Researcher: The target is [histone H3]-lysine(4) N-trimethyltransferase from a Candidatus Woesearchaeota archaeon.

Target sequence: MIKQKSRIHGYGIFAERKIAKNEEFYKIPLDNILGHNAPKAAHIGDGLYVLDEKVLNWVNHSCEPNSAIDLGKTVLYALREIASGEEITVDYDKTEGEGDKIPCNCGSRLCRGYFTGLV

Starting minibinder: NFIKRFLGFPVRVYSYEDEDIILVRIAAKELSEEHLDRILDLALELSKSGKRVIILAYDRKTHISYVFWVDKNGNYDIQRIPTSKSHSFFDR

Co-folded model of the target and the binder:
Amino acid sequence: MIKQKSRIHGYGIFAERKIAKNEEFYKIPLDNILGHNAPKAAHIGDGLYVLDEKVLNWVNHSCEPNSAIDLGKTVLYALREIASGEEITVDYDKTEGEGDKIPCNCGSRLCRGYFTGLV
Amino acid sequence: NFIKRFLGFPVRVYSYEDEDIILVRIAAKELSEEHLDRILDLALELSKSGKRVIILAYDRKTHISYVFWVDKNGNYDIQRIPTSKSHSFFDR
Repeated sequence: MIKQKSRIHGYGIFAERKIAKNEEFYKIPLDNILGHNAPKAAHIGDGLYVLDEKVLNWVNHSCEPNSAIDLGKTVLYALREIASGEEITVDYDKTEGEGDKIPCNCGSRLCRGYFTGLV
Repeated sequence: NFIKRFLGFPVRVYSYEDEDIILVRIAAKELSEEHLDRILDLALELSKSGKRVIILAYDRKTHISYVFWVDKNGNYDIQRIPTSKSHSFFDR
């Protein structure tokens, strides 16, 4: 996975190879856990948030994501086949419990116009 | 369930294991000091596998989460993390 300029927002994370549907392609490091939300943090349940400066901090939101966070295993997995060079996205409204409404530019025809997070 | 029998008090438990790590999520109505000591004993027992062990234990009454870390060498740490009231991992 590689960090590159995103069409959605700022920088994003892009696949460097084809990723199979249901493949658990990234183990989220749990070295930096907070008890509160913070910019670029991801909720992992029970009021805990993780900061992952290499990957997860840069994974952008989509209302029609290609990936999801498995909160139990603390991994990213593919909801469908992801092509090499495709941006990896998750739906943060399914994991974030609180935060501000941030304008969403994911480009999906099912876009909700915003997602929950901190800037 | 081995983890429930080991702990010996009411808990919700989820566990996951791969080649590198054992990850356990626990939620209890309340976590006393004695309960936390028992969870550490569990983490140390699980570490005999030679894998890193992480236990995330959530106290539903106080909303305090505890993170138990045991590395491959058996060194451990316990983080006490007060949280805001939020959705439990087990309630989604």

Modeller: Every structure and effect on binding here is a computed prediction, not a measurement.

Researcher: Where does the binder mutant S88→D + R92→F land relative to the start?

Modeller: On par in the prediction, so the start remains the running best. D88 trades a hydrogen bond to target D46 for a like charge beside it, while F92 keeps target L71 and adds H43 and T95. The effects may cancel.

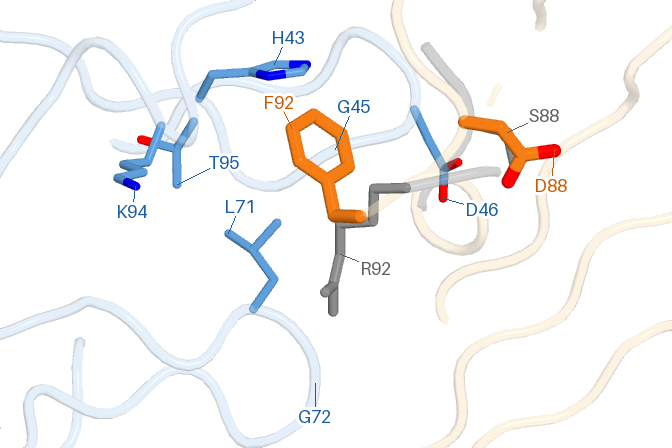
S88→D + R92→F near target H43, D46, L71 and T95, with old side chains gray, new ones orange and target residues blue. These views use one predicted model apiece and draw its polar contacts as dashes; the text goes by what most predictions agree on, which may be fewer bonds.

Researcher: What would you expect S65→H + T83→N to do to binding?

Modeller: Probably weaken it greatly. S65 hydrogen-bonds to the target's D46 backbone and touches its L48, while T83 rests against target G35 and G47. Histidine may crowd this patch, but the mutant cannot be placed reliably.

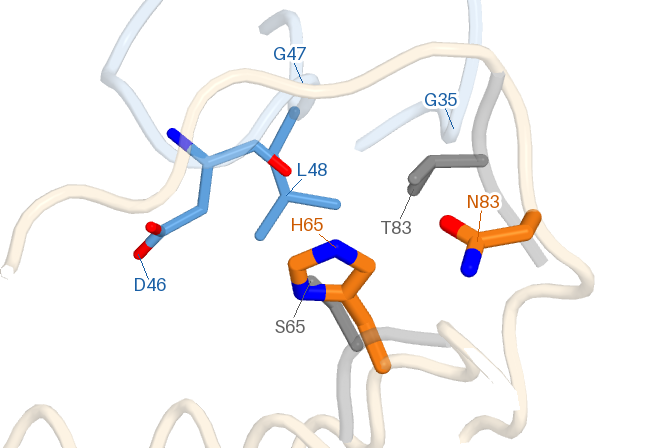
S65→H + T83→N near target G35, D46, G47 and L48.

Researcher: Does I81→T + S84→P reduce affinity?

Modeller: Yes, a steep drop is predicted, with no dependable placement. Threonine could weaken I81's hydrophobic contact with target I33 and L48, and proline lacks the hydroxyl of S84, which bonds to target E98.

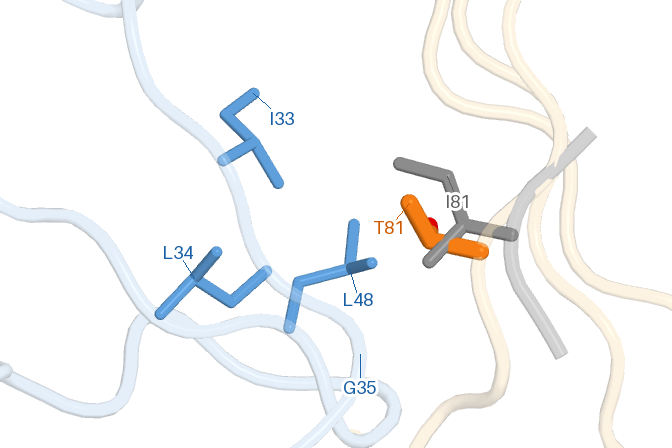
I81→T, overlaid on the earlier pose, near target I33 and L48.

Researcher: Where does I81→V + S88→K land?

Modeller: Far below the running best, with the modelled placement uncertain. Valine may reach target I33 and L48 less well, and lysine replaces a hydrogen-bond partner of target D46. Either swap could be responsible.

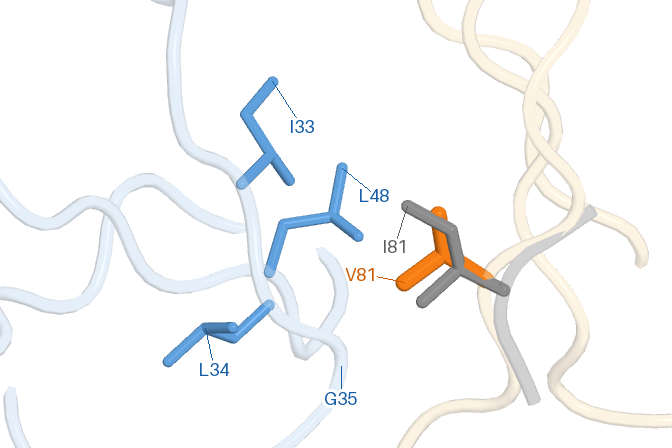
I81→V near target I33 and L48.

Researcher: What should I54→V + Y58→R do to binding?

Modeller: It is predicted to strengthen it, and both swaps enter the running best. Y58 only leans on target D46, whereas R58 adds a salt bridge and a bond to its backbone. The smaller V54 now just grazes target L30. A polar partner plausibly suits the aspartate, though neither swap is isolated.

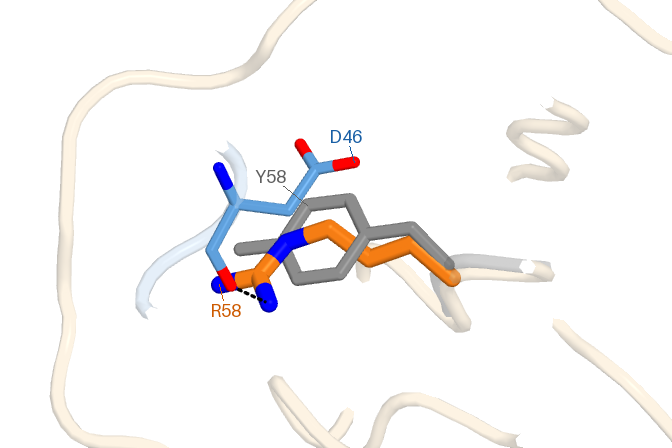
Y58→R beside target D46.

Researcher: Does D18→S + E19→L reduce affinity?

Modeller: Yes, sharply in the prediction, and no clear binding arrangement emerges. Both acids form salt bridges with target K27 in the running best, so removing them together may release a charged anchor.

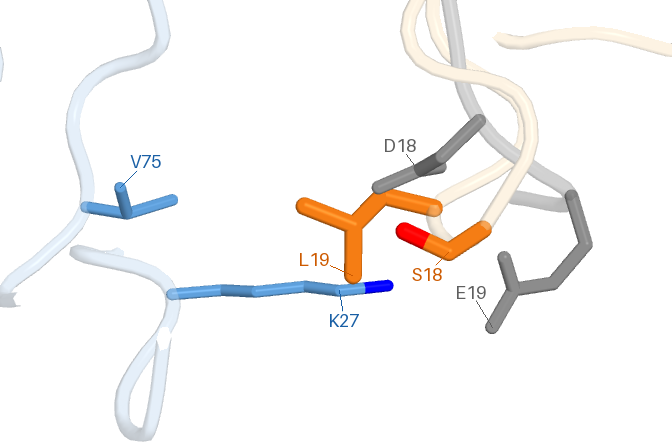
D18→S + E19→L, overlaid on the earlier pose, near target K27 and V75.

Researcher: Where does D18→S + S86→E land?

Modeller: Below the running best, as modelled. Position 18 trades its salt bridge with target K27 for a hydrogen bond to target D31, and position 86 loses its faint contacts. The binder shifts, moving Y16 from target K73 to L30 and separating E19 from target K27 too.

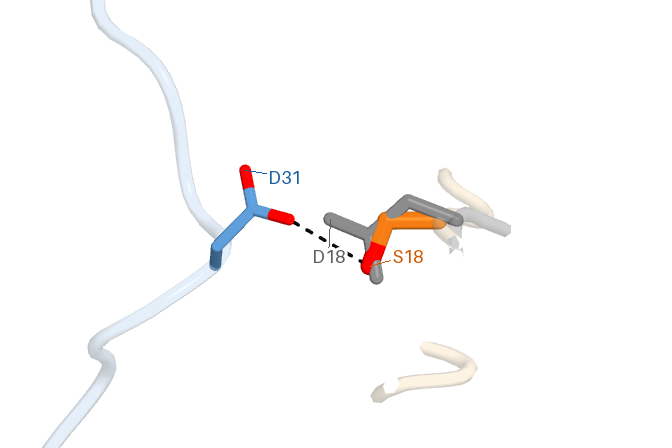
D18→S near target D31, with the old binder overlaid on the new pose.

Researcher: What would you expect from E19→D + R58→Q?

Modeller: Probably no real change, so neither swap is kept. The shorter D19 loses target K27, and Q58 touches target D46 without arginine's salt bridge or backbone bond. Those bonds appear dispensable here, which cautions against crediting them for the earlier gain.

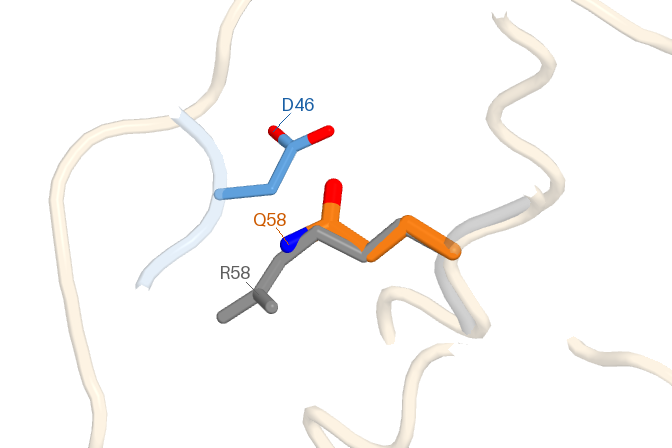
R58→Q beside target D46.

Researcher: Does Y14→H + R58→N + S65→V reduce affinity?

Modeller: No, predicted affinity rises, making this the running best. H14 still sits against target G72, and N58 hydrogen-bonds to target D46. V65 offers target L48 a more hydrophobic neighbour than serine, which may help. Binder L56 also settles against that leucine, while V67 loosens from target I33. No single swap can be credited.

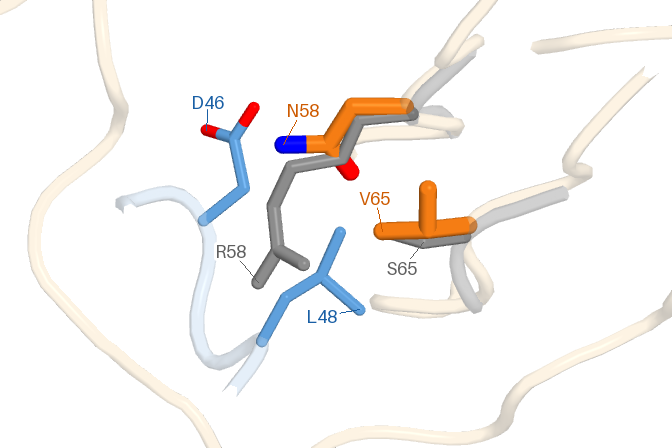
R58→N + S65→V near target D46 and L48.

Researcher: Where does L56→V + F89→Y land?

Modeller: Far below in the prediction. The shortened V56 hardly reaches target L48, while Y89 keeps phenylalanine's contacts. N58 also loses packing against target D46, and S84 its bond to target E98. Poorer cover of the target leucine is plausible, but tyrosine's hydroxyl could contribute.

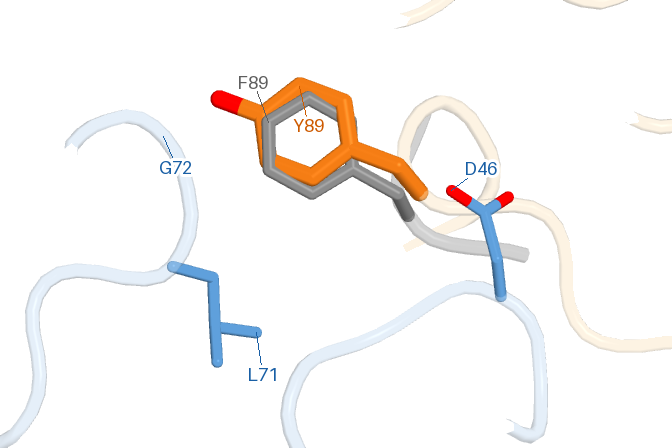
F89→Y near target D46, L71 and G72.

Researcher: What should Y16→E + R25→A do to binding?

Modeller: Probably weaken it severely, and the mutant finds no convincing position. Y16 lies against target K73, while R25 bonds to the target's I44 and L71 backbones and pairs with its D46. Alanine's side chain can make none of those bonds, though losing the ring may also matter.

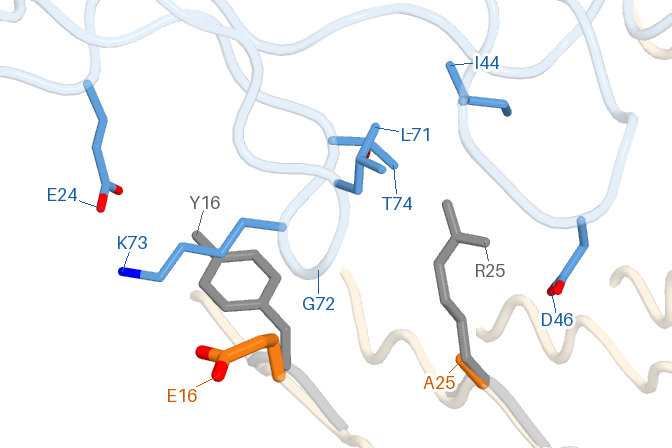
Y16→E + R25→A, overlaid on the earlier pose, near target I44, D46, L71 and K73.

Researcher: Does N58→R + W69→R reduce affinity?

Modeller: No, computed affinity increases, and both swaps carry forward. R69 replaces tryptophan's packing against target L30 with a hydrogen bond to its backbone, and binder Q79 gains one to the target's I33 backbone. R58 touches target D46 without asparagine's hydrogen bond, so the new backbone bonds seem the likelier explanation.

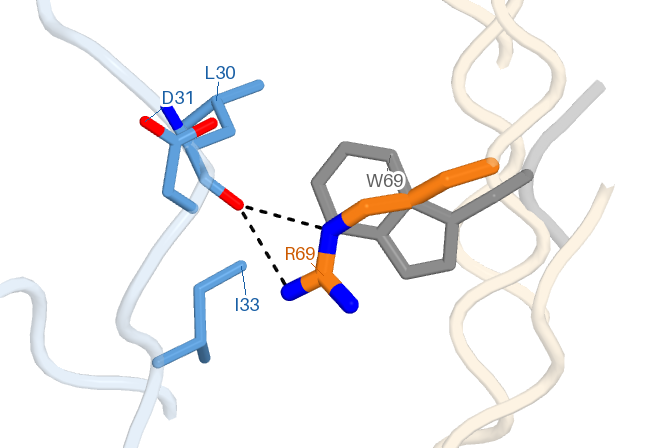
W69→R near target L30, D31 and I33.

Researcher: Where does A27→S + T83→V land?

Modeller: Predicted on par, leaving the running best unchanged. Binder position 27 has no stable contact either way, and valine, shaped like threonine, still meets target G47. H87 loses its backbone bond to target D46 at little apparent cost.

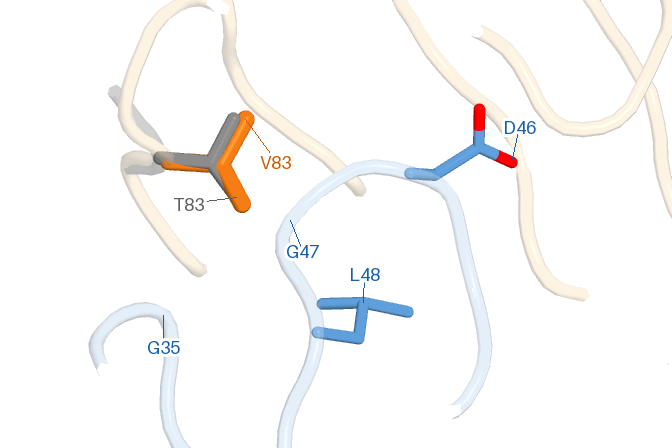
T83→V near target G35 and G47.

Researcher: What would you expect from D18→W + V65→K?

Modeller: Probably weaker binding. W18 lies against target K27 and K73 but cannot form a salt bridge, and K65 brings charge alongside target D46, G47 and L48. The binder shifts, and E19 loses target K27 as well. Lost charge pairing or lysine beside a leucine could explain it.

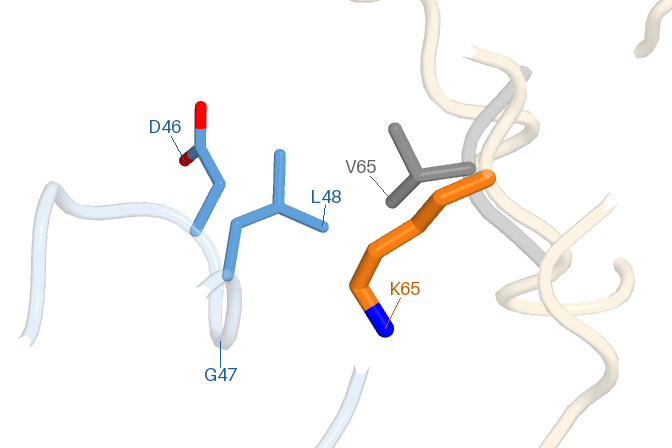
V65→K near target D46, G47 and L48.

Researcher: Does V67→N + F89→D reduce affinity?

Modeller: Yes, the predicted loss is large. F89 covers target L71 and G72 and bonds through its backbone to target D46. D89 gives this up and merely brushes that like-charged aspartate. Position 67 only skims target I33 either way, pointing toward the lost ring, although binder L23 and R69 also lose contacts.

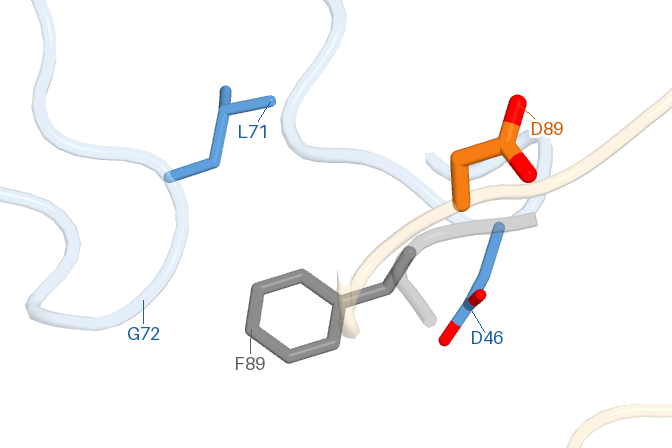
F89→D near target D46, L71 and G72.

Researcher: Where does T83→V + F89→R land?

Modeller: Below the running best, by prediction. V83 keeps target G47, but R89 holds no lasting contact, and H87 loses its bond to target D46 and its packing against target E96. Since T83→V appears tolerated alongside A27→S, losing phenylalanine is the likelier cause.

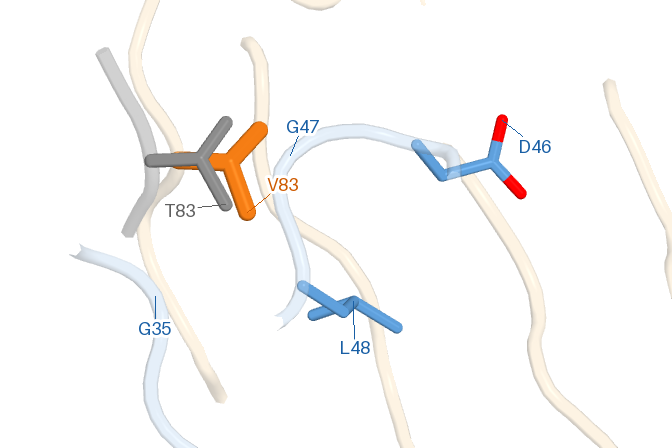
T83→V near target D46 and G47.

Researcher: What should D18→Y + L56→F do to binding?

Modeller: Probably weaken it greatly. Y18 exchanges the salt bridge with target K27 for a bond to the target's K73 backbone. F56 reaches target L30 and I33 besides L48, yet E19 loses target K27 and R58 loses target D46. The larger rings may disturb the fit.

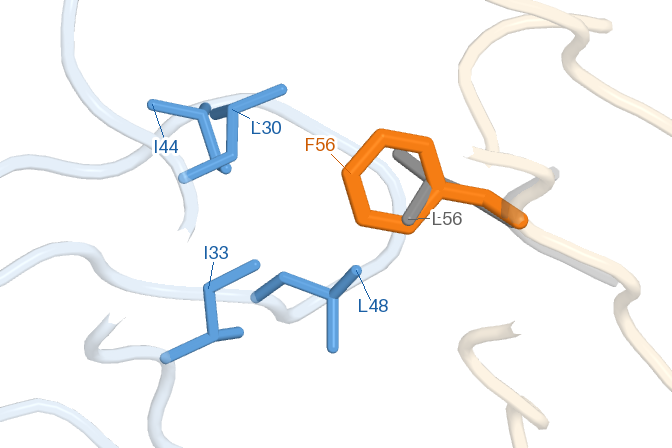
L56→F near target L30, I33 and L48.

Researcher: Which design is best overall?

Modeller: The one carrying Y14→H + I54→V + Y58→R + S65→V + W69→R. It is predicted to bind far better than the start, with a confidently modelled interface.

Its sequence: NFIKRFLGFPVRVHSYEDEDIILVRIAAKELSEEHLDRILDLALELSKSGKRVVILARDRKTHIVYVFRVDKNGNYDIQRIPTSKSHSFFDR

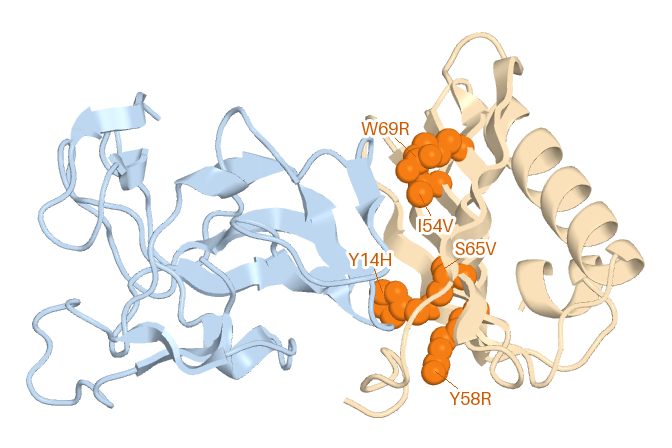
The final complex, with the target pale blue, the binder pale orange and side chains that differ from the start as orange spheres.

Researcher: What does this target want from a binder?

Modeller: The swaps come in groups, so individual roles are inferred. The predictions favor aliphatic cover for target L48 from binder L56, V65 and I81, with I81 also meeting target I33. Around target D46 they favor R25 and a polar side chain at 58, where arginine, asparagine and glutamine all appear acceptable. They also favor F89 against target L71 and G72, Y16 against target K73, an acidic loop including D18 facing target K27, and a hydrogen-bond donor at 69 for the target's L30 backbone.

They argue against shrinking binder position 81, resizing 56, putting histidine or lysine at 65, removing the acid at 18, stripping Y16 and R25 together, or replacing F89 with a charged residue.